The target is a Roadblock/LAMTOR2 domain-containing protein from Deinococci.

Target sequence: MTNLEDILGRLATRLVGCRVAAVAAMDGLLVERYPAEGEGPEVQRAPGAAELEHVAADLTSSLSLLAGEISRQLGSRIDEVIALGESGGYLARRVGDDLFCFVMVNANADLGSVRREVEGVCRELAAVFA

Starting minibinder sequence: MTIEEKIEQRLKGFQQIVDANPELFDEELQEGLQQILATEEYEMVILVITEDRVFIFDENGELLLQSKKN

Structure prediction before any mutation:
Amino acid sequence: MTNLEDILGRLATRLVGCRVAAVAAMDGLLVERYPAEGEGPEVQRAPGAAELEHVAADLTSSLSLLAGEISRQLGSRIDEVIALGESGGYLARRVGDDLFCFVMVNANADLGSVRREVEGVCRELAAVFA
Amino acid sequence: MTIEEKIEQRLKGFQQIVDANPELFDEELQEGLQQILATEEYEMVILVITEDRVFIFDENGELLLQSKKN
């Protein structure tokens, strides 16, 4: 596998409670995921393709949400989205102009650690896709 | 999981984010977010974070709160 799968595998393995780490294009198209559908223990089992695609679409919308309005008001772009759900959540961070990296985690995850680790991985990914 | 446990998990997640980003969450924002997270009204709360601002949306994309411009 390329550096991308290795990078995502290290991210997913380092994060307690991580169900999946992935990279998607800003149009919502999945580029790579780790681990594969259904792998892992039940409490953090990797999501199926349909669930992952739904999350990627939501993240694309959120990263693009009000981009014209919010970006004009802020003078900067939306780079990160964190969703806090009932049984866990997801976190996404933009990589360059065209991609984002995201993770889905269960309730055991430390979201501060997740944010820090994803930020570091996004720097690695930016170098890979530069 | 009980309703109380679900709320506790969301508040735990919020506190973890605040602890890692204290400059983004002033007292008013933290209080507002805690009230939002302590209710059953929202299935998911979405934080959109820029360099110096935080915007909080519900699962339908409606803006619930935002940080003050500094």

Every structure here is predicted, and every verdict on binding is computed from those structures rather than measured.

Would mutating the binder's arginine 10 to serine and glutamine 16 to valine hurt binding? Yes, it is predicted to hurt, so the starting design remains the incumbent. In the first helix, Arg10 rests on target Gly85, while Gln16 lies against target Asp110 and hydrogen-bonds to the Leu111 backbone. Valine's side chain cannot make that bond, but the variant has no reliable docked model, and either mutation could be responsible.

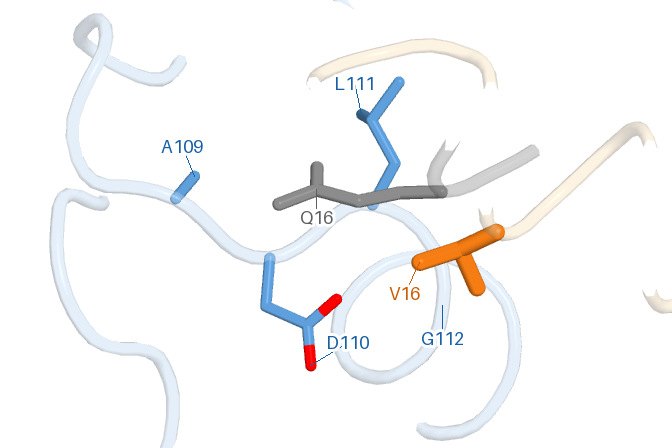
Glutamine 16 to valine by target Asp110 and Leu111, with the old side chain gray, the new one orange and target residues blue. The close-ups each come from a single predicted structure, whose polar contacts are dashed; the description keeps to bonds found in a majority of the models.

Should phenylalanine 14 to tyrosine with lysine 69 to glutamate be avoided? Not necessarily; the pair is predicted to be neutral, and the incumbent stays. Phe14 only grazes target Leu84, whereas tyrosine leans on it and hydrogen-bonds to its backbone. Loop position 69 gives up a faint touch on target Leu74. Losses elsewhere, including binder Leu47 against target Leu84, may offset the new bond.

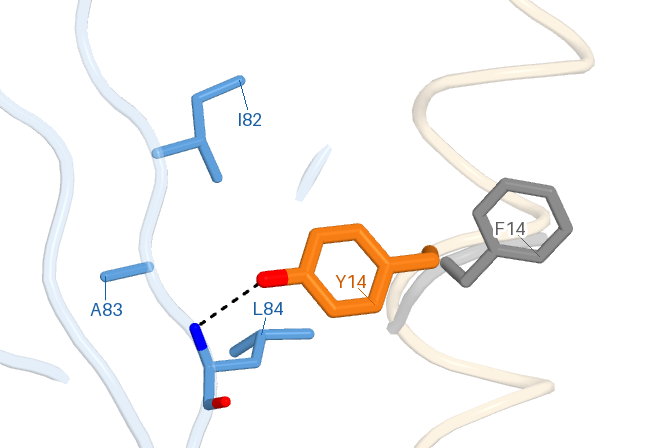
Phenylalanine 14 to tyrosine near target Ile82, Ala83 and Leu84.

After mutating glycine 13 to alanine and valine 45 to alanine, does binding go down? Yes, the prediction falls, and neither mutation is kept. Gly13 just brushes target Leu111, and Val45, in the binder's first strand, pairs backbone to backbone with target Leu84. Alanine favors strands less than valine does, which might loosen that pairing, but no trustworthy pose emerges to check.

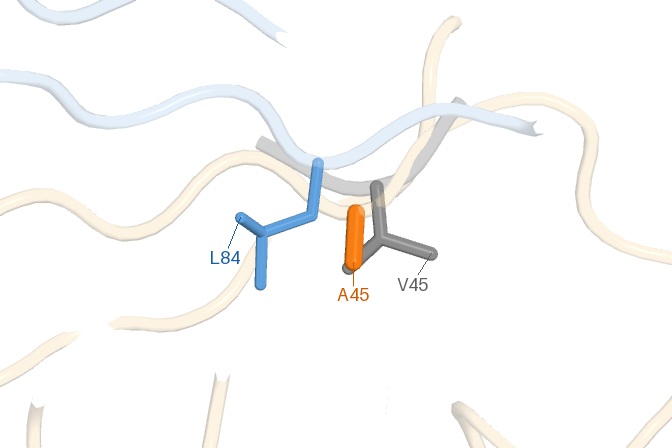
Valine 45 to alanine beside target Leu84.

In which direction do leucine 47 to valine and isoleucine 49 to tyrosine push binding? Downward, by prediction, so the incumbent holds. These strand residues pair with the backbones of target Ile82 and Glu80, with Leu47 covering target Leu84 and Ile49 covering Glu80 and Ile82. Shortening one and enlarging the other may spoil the fit, though the variant's placement is too uncertain to tell.

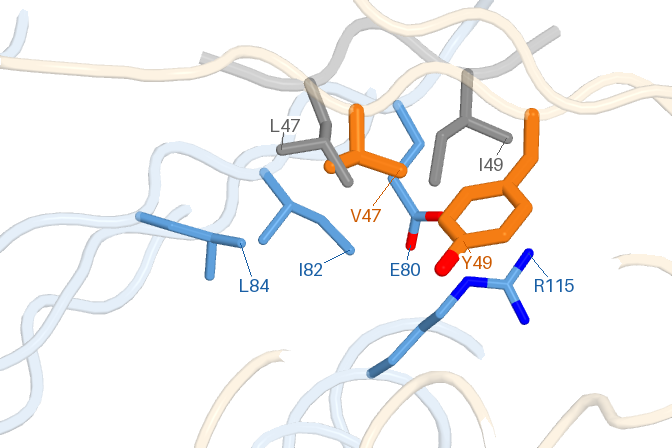
Leucine 47 to valine and isoleucine 49 to tyrosine near target Glu80, Ile82, Leu84 and Arg115.

Were the binder to carry lysine 6 to phenylalanine, how would it fare? Likely far better, and this variant becomes the incumbent. In the first helix, Lys6 forms a salt bridge with target Glu86; the ring instead spreads across target Leu84, Gly85, Glu86 and Ala107. Binder Arg10 and Phe14 also settle onto Leu84, although Gln16 loses its contacts. Burying this largely nonpolar patch seems worth more than the charge pair.

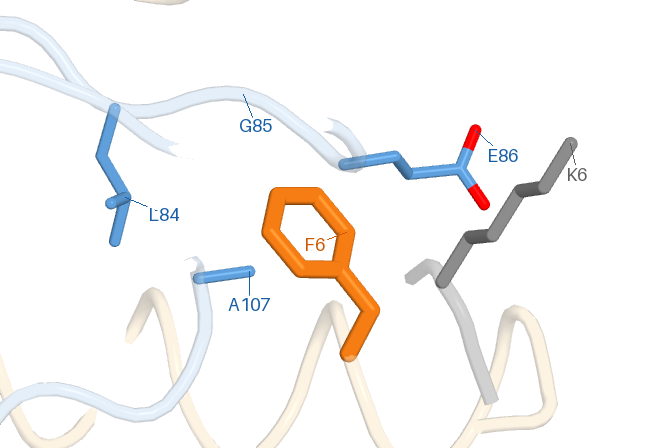
Lysine 6 to phenylalanine among target Leu84, Gly85, Glu86 and Ala107.

What do leucine 24 to aspartate and isoleucine 49 to phenylalanine do to binding? They are predicted to strengthen it, and both join the incumbent. Leu24, in a loop, has no lasting target contact, but aspartate forms a salt bridge with target Arg115. Phe49 preserves the strand pairing and lies against target Glu80, Ile82 and Arg115, while binder Gln16 regains its contacts. A negative charge and an aromatic face both suit arginine, so either could contribute.

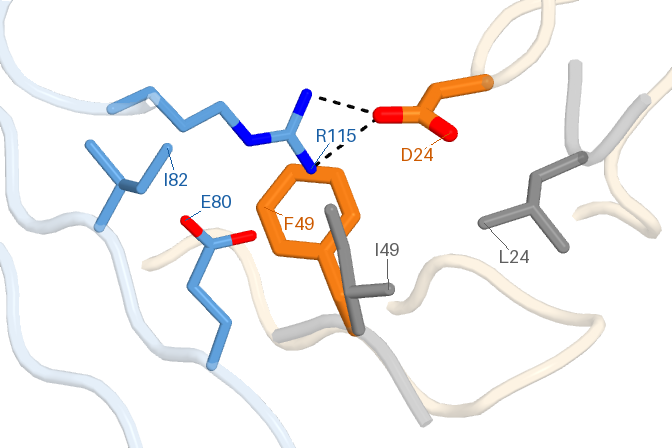
Leucine 24 to aspartate and isoleucine 49 to phenylalanine near target Glu80, Ile82 and Arg115.

Would leucine 47 to methionine weaken the binder's hold? No, it likely has no real effect, and leucine stays. Methionine keeps the backbone bond to target Ile82 and the contact with Leu84, and also reaches across Ile82. Either hydrophobic side chain appears adequate here.

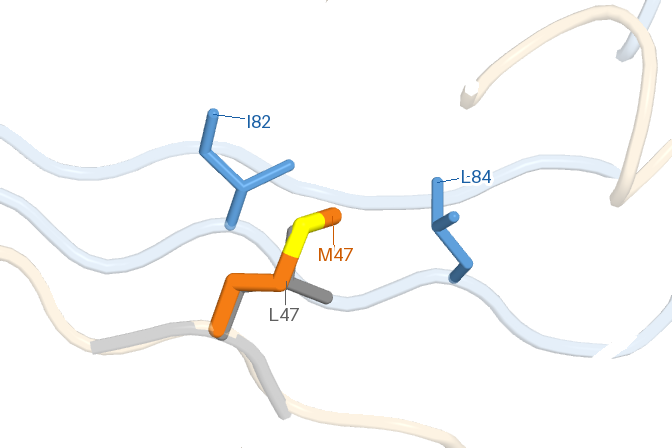
Leucine 47 to methionine beside target Ile82 and Leu84.

Is asparagine 21 to lysine a mutation to avoid? Not necessarily; it is computed to be neutral and is not adopted. This loop residue trades its hydrogen bond to target Arg115 for a salt bridge with target Glu119. Lysine also nears the positive target Arg93, so attraction and repulsion may cancel.

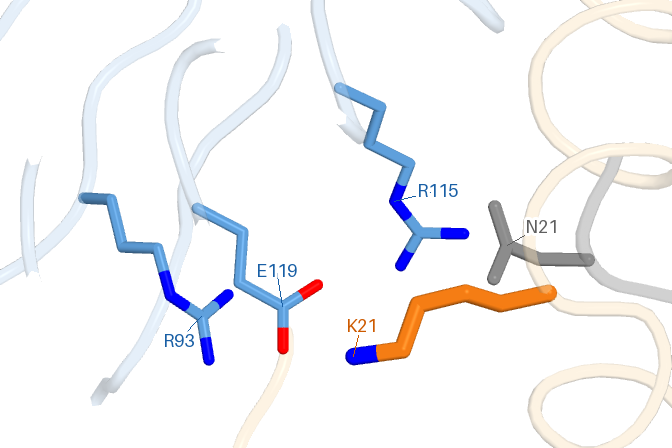
Asparagine 21 to lysine among target Arg93, Arg115 and Glu119.

Does binding drop after mutating glutamate 43 to serine? No, the prediction stays level, and the incumbent is unchanged. Both versions of this loop residue only skim target Leu84, Gly85 and Glu86, so there seems little to gain or lose.

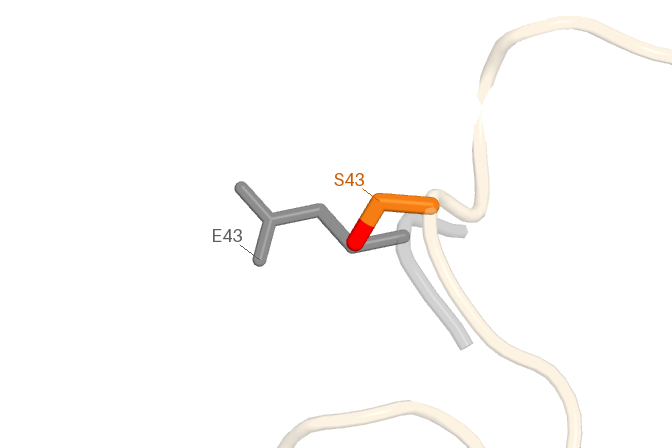
Glutamate 43 to serine, with no target residue near enough to draw.

Which way does glutamine 9 to serine move binding? Nowhere, according to the model, so glutamine remains. Gln9 reaches from the first helix to target Ala107, and the shorter serine scarcely gets there. That contact apparently contributes little.

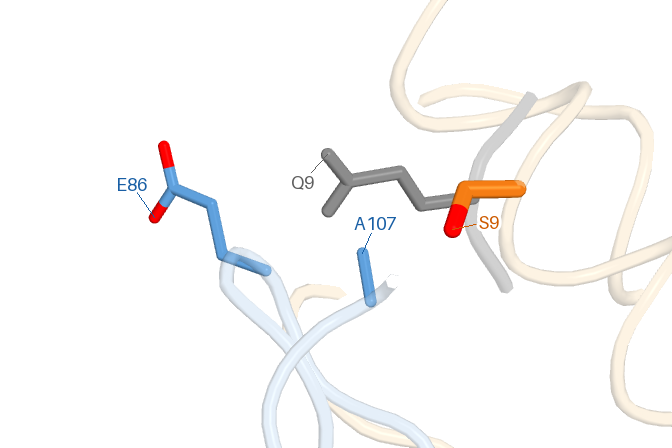
Glutamine 9 to serine near target Glu86 and Ala107.

With glutamine 9 to alanine, how would the binder compare? Likely on par with the incumbent, which stays. Alanine also all but loses touch with target Ala107, and its tolerance suggests that this position needs neither length nor polarity.

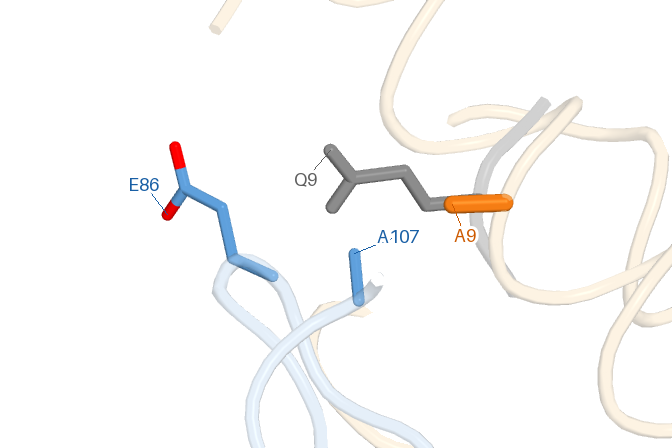
Glutamine 9 to alanine near target Glu86 and Ala107.

What does phenylalanine 49 to tyrosine do? It weakens predicted binding, so phenylalanine is retained. Tyrosine makes the same backbone bonds to target Asp79 and Glu80 and meets the same Glu80, Ile82 and Arg115. The contacts do not explain the loss; perhaps the added hydroxyl is costly to bury.

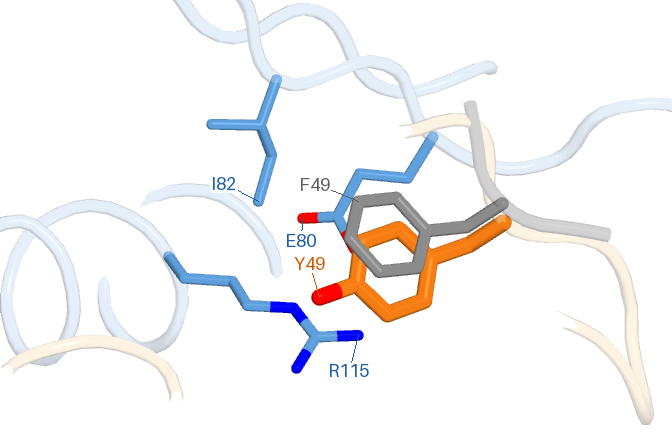
Phenylalanine 49 to tyrosine beside target Glu80, Ile82 and Arg115.

Would asparagine 21 to serine with glycine 61 to lysine hurt binding? No, it should help, and this variant takes over as incumbent. Ser21 keeps the hydrogen bond to target Arg115, with less surface contact. In another loop, Gly61 hardly meets target Leu66, whereas lysine forms a salt bridge with target Asp58 and rests on Ser62. Binder Arg10 also returns to target Leu84. The new charge pair is a plausible cause, but neither mutation is tested alone.

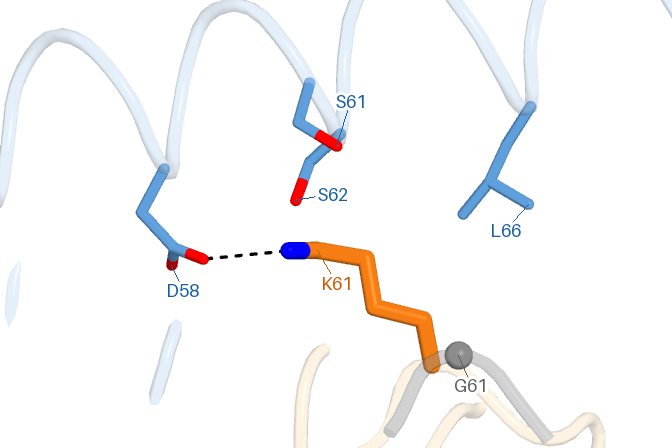
Glycine 61 to lysine near target Asp58, Ser61, Ser62 and Leu66.

Should arginine 10 to lysine with phenylalanine 49 to isoleucine be avoided? Yes, modelled binding drops, and the incumbent stands. Lys10 largely loses arginine's contact with target Leu84. Ile49 preserves the strand pairing but no longer reaches target Arg115. Either loss could matter.

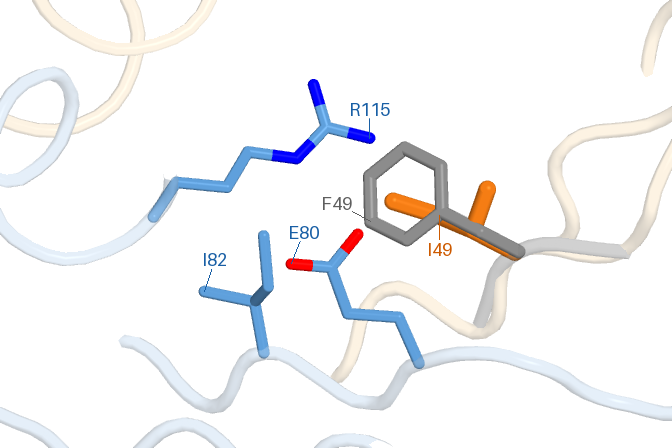
Phenylalanine 49 to isoleucine beside target Glu80, Ile82 and Arg115.

After glycine 13 to asparagine, does binding fall? No, it is expected to stay level, and glycine is kept. Asparagine turns a glancing contact with target Leu111 into a fuller one, so there is room at this helix position, but filling it brings no evident reward.

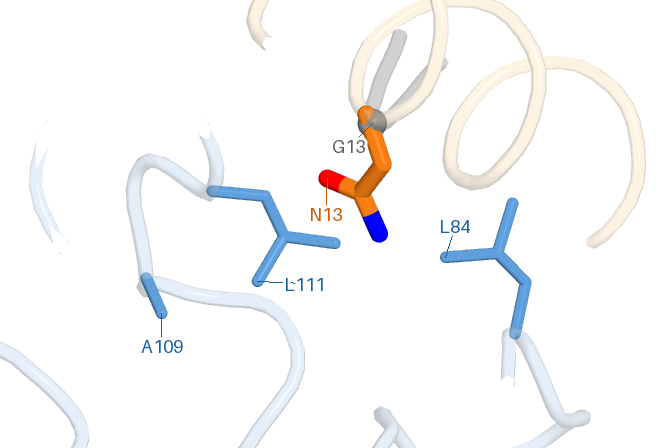
Glycine 13 to asparagine near target Leu84, Ala109 and Leu111.

Where do isoleucine 17 to asparagine and phenylalanine 49 to tyrosine push binding? Sharply downward in the prediction, and both are discarded. Ile17 sits on target Ile82 and Leu111, and Phe49 on Glu80, Ile82 and Arg115; the variant has no dependable pose. Tyr49 alone cost less in the previous incumbent, suggesting that a polar amide on this hydrophobic patch adds to the damage.

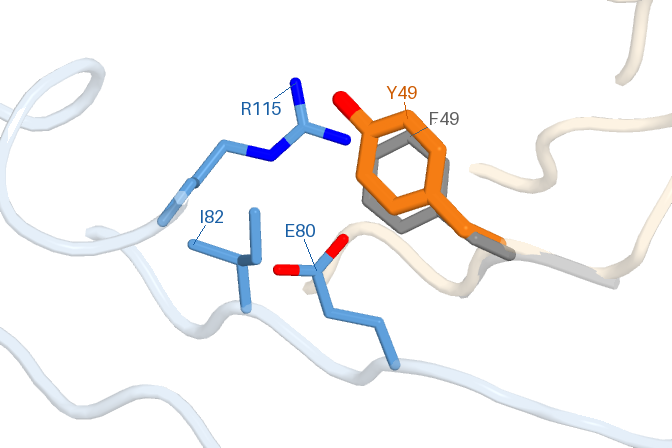
Phenylalanine 49 to tyrosine near target Glu80, Ile82 and Arg115.

Were the binder to carry glycine 13 to leucine, how would it do? Likely about as well as the incumbent, which remains. Leucine goes beyond glycine's light touch on target Leu111 to nestle against Leu84, Gly88 and Leu111, and binder Gln16 gains a hydrogen bond to the target Ala109 backbone. Why these additions bring no gain is unclear.

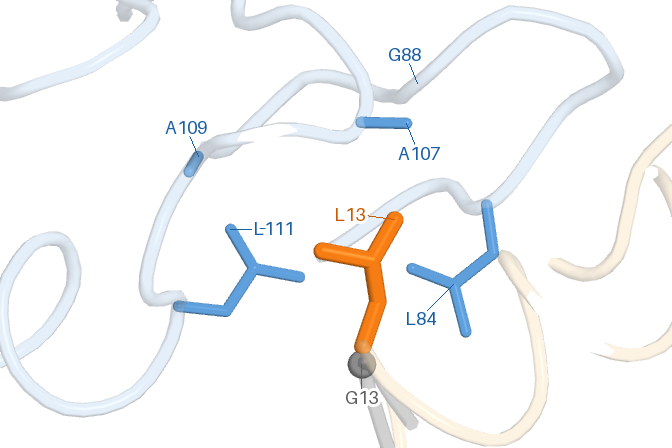
Glycine 13 to leucine among target Leu84, Gly88, Ala107, Ala109 and Leu111.

What happens when glycine 13 to leucine is combined with glutamine 16 to asparagine? Predicted binding holds steady, and the incumbent is unchanged. Leu13 fills the same space and also meets target Ala107. Asn16 stays against target Asp110 but loses the hydrogen bond to the Leu111 backbone, which therefore seems dispensable, at least alongside Leu13.

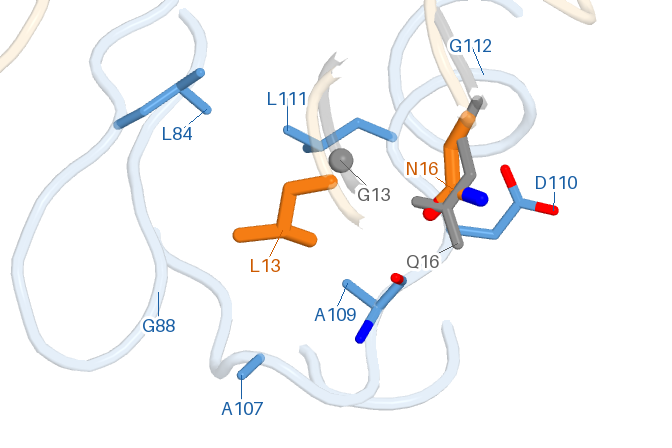
Glycine 13 to leucine and glutamine 16 to asparagine near target Leu84, Ala107, Asp110 and Leu111.

Would leucine 37 to valine with phenylalanine 49 to arginine hurt binding? Yes, it is predicted to, and neither is carried forward. In the second helix, valine loses the contact Leu37 makes with target Leu84. Arg49 gains a salt bridge with target Glu80, but leaves Ile82 and brings positive charge close to target Arg115. Lost hydrophobic cover and repulsion may both contribute.

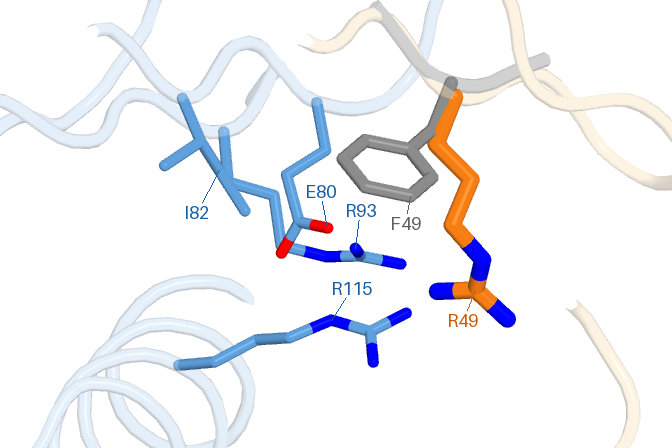
Phenylalanine 49 to arginine among target Glu80, Ile82, Arg93 and Arg115.

The best design overall carries lysine 6 to phenylalanine, asparagine 21 to serine, leucine 24 to aspartate, isoleucine 49 to phenylalanine and glycine 61 to lysine. It is predicted to bind far better than the start, with a confidently modelled interface.

Final sequence: MTIEEFIEQRLKGFQQIVDASPEDFDEELQEGLQQILATEEYEMVILVFTEDRVFIFDENKELLLQSKKN

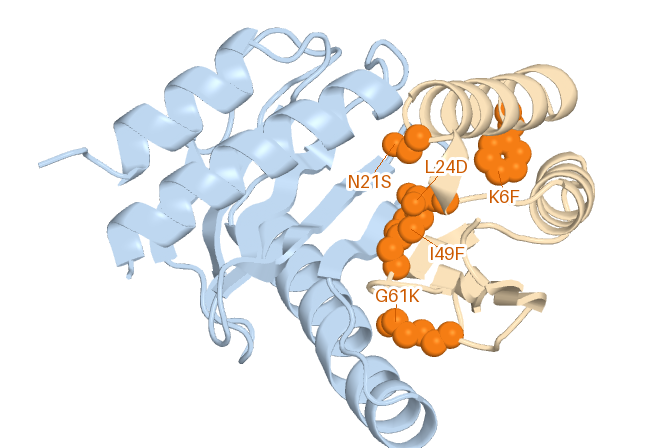
The final complex, with the target pale blue, the binder pale orange and side chains that differ from the start as orange spheres.

For this target, the predictions favor a binder strand, through Val45, Leu47 and Phe49, that pairs with the target strand from Asp79 to Leu84. Hydrophobic side chains accompany it: binder Ile17, Leu37 and Leu47 cover target Ile82, Leu84 and Leu111, while Phe55 and Phe57, never varied, cover target Leu66, Ile70 and Leu74. The clearest gain is an aromatic ring at binder position 6, over target Gly85 and Glu86.

Target Arg115 appears best served by binder Phe49, a negative Asp24 and a hydrogen-bonding Ser21, and target Asp58 by a positive Lys61, though these arrived in pairs. Binder positions 9, 13 and 43 look tolerant, and 47 accepts methionine. The predictions disfavor tyrosine at 49 and, less certainly because the mutations were paired, isoleucine or arginine there, a polar residue at 17, and shorter side chains at 10, 37, 45 and 47.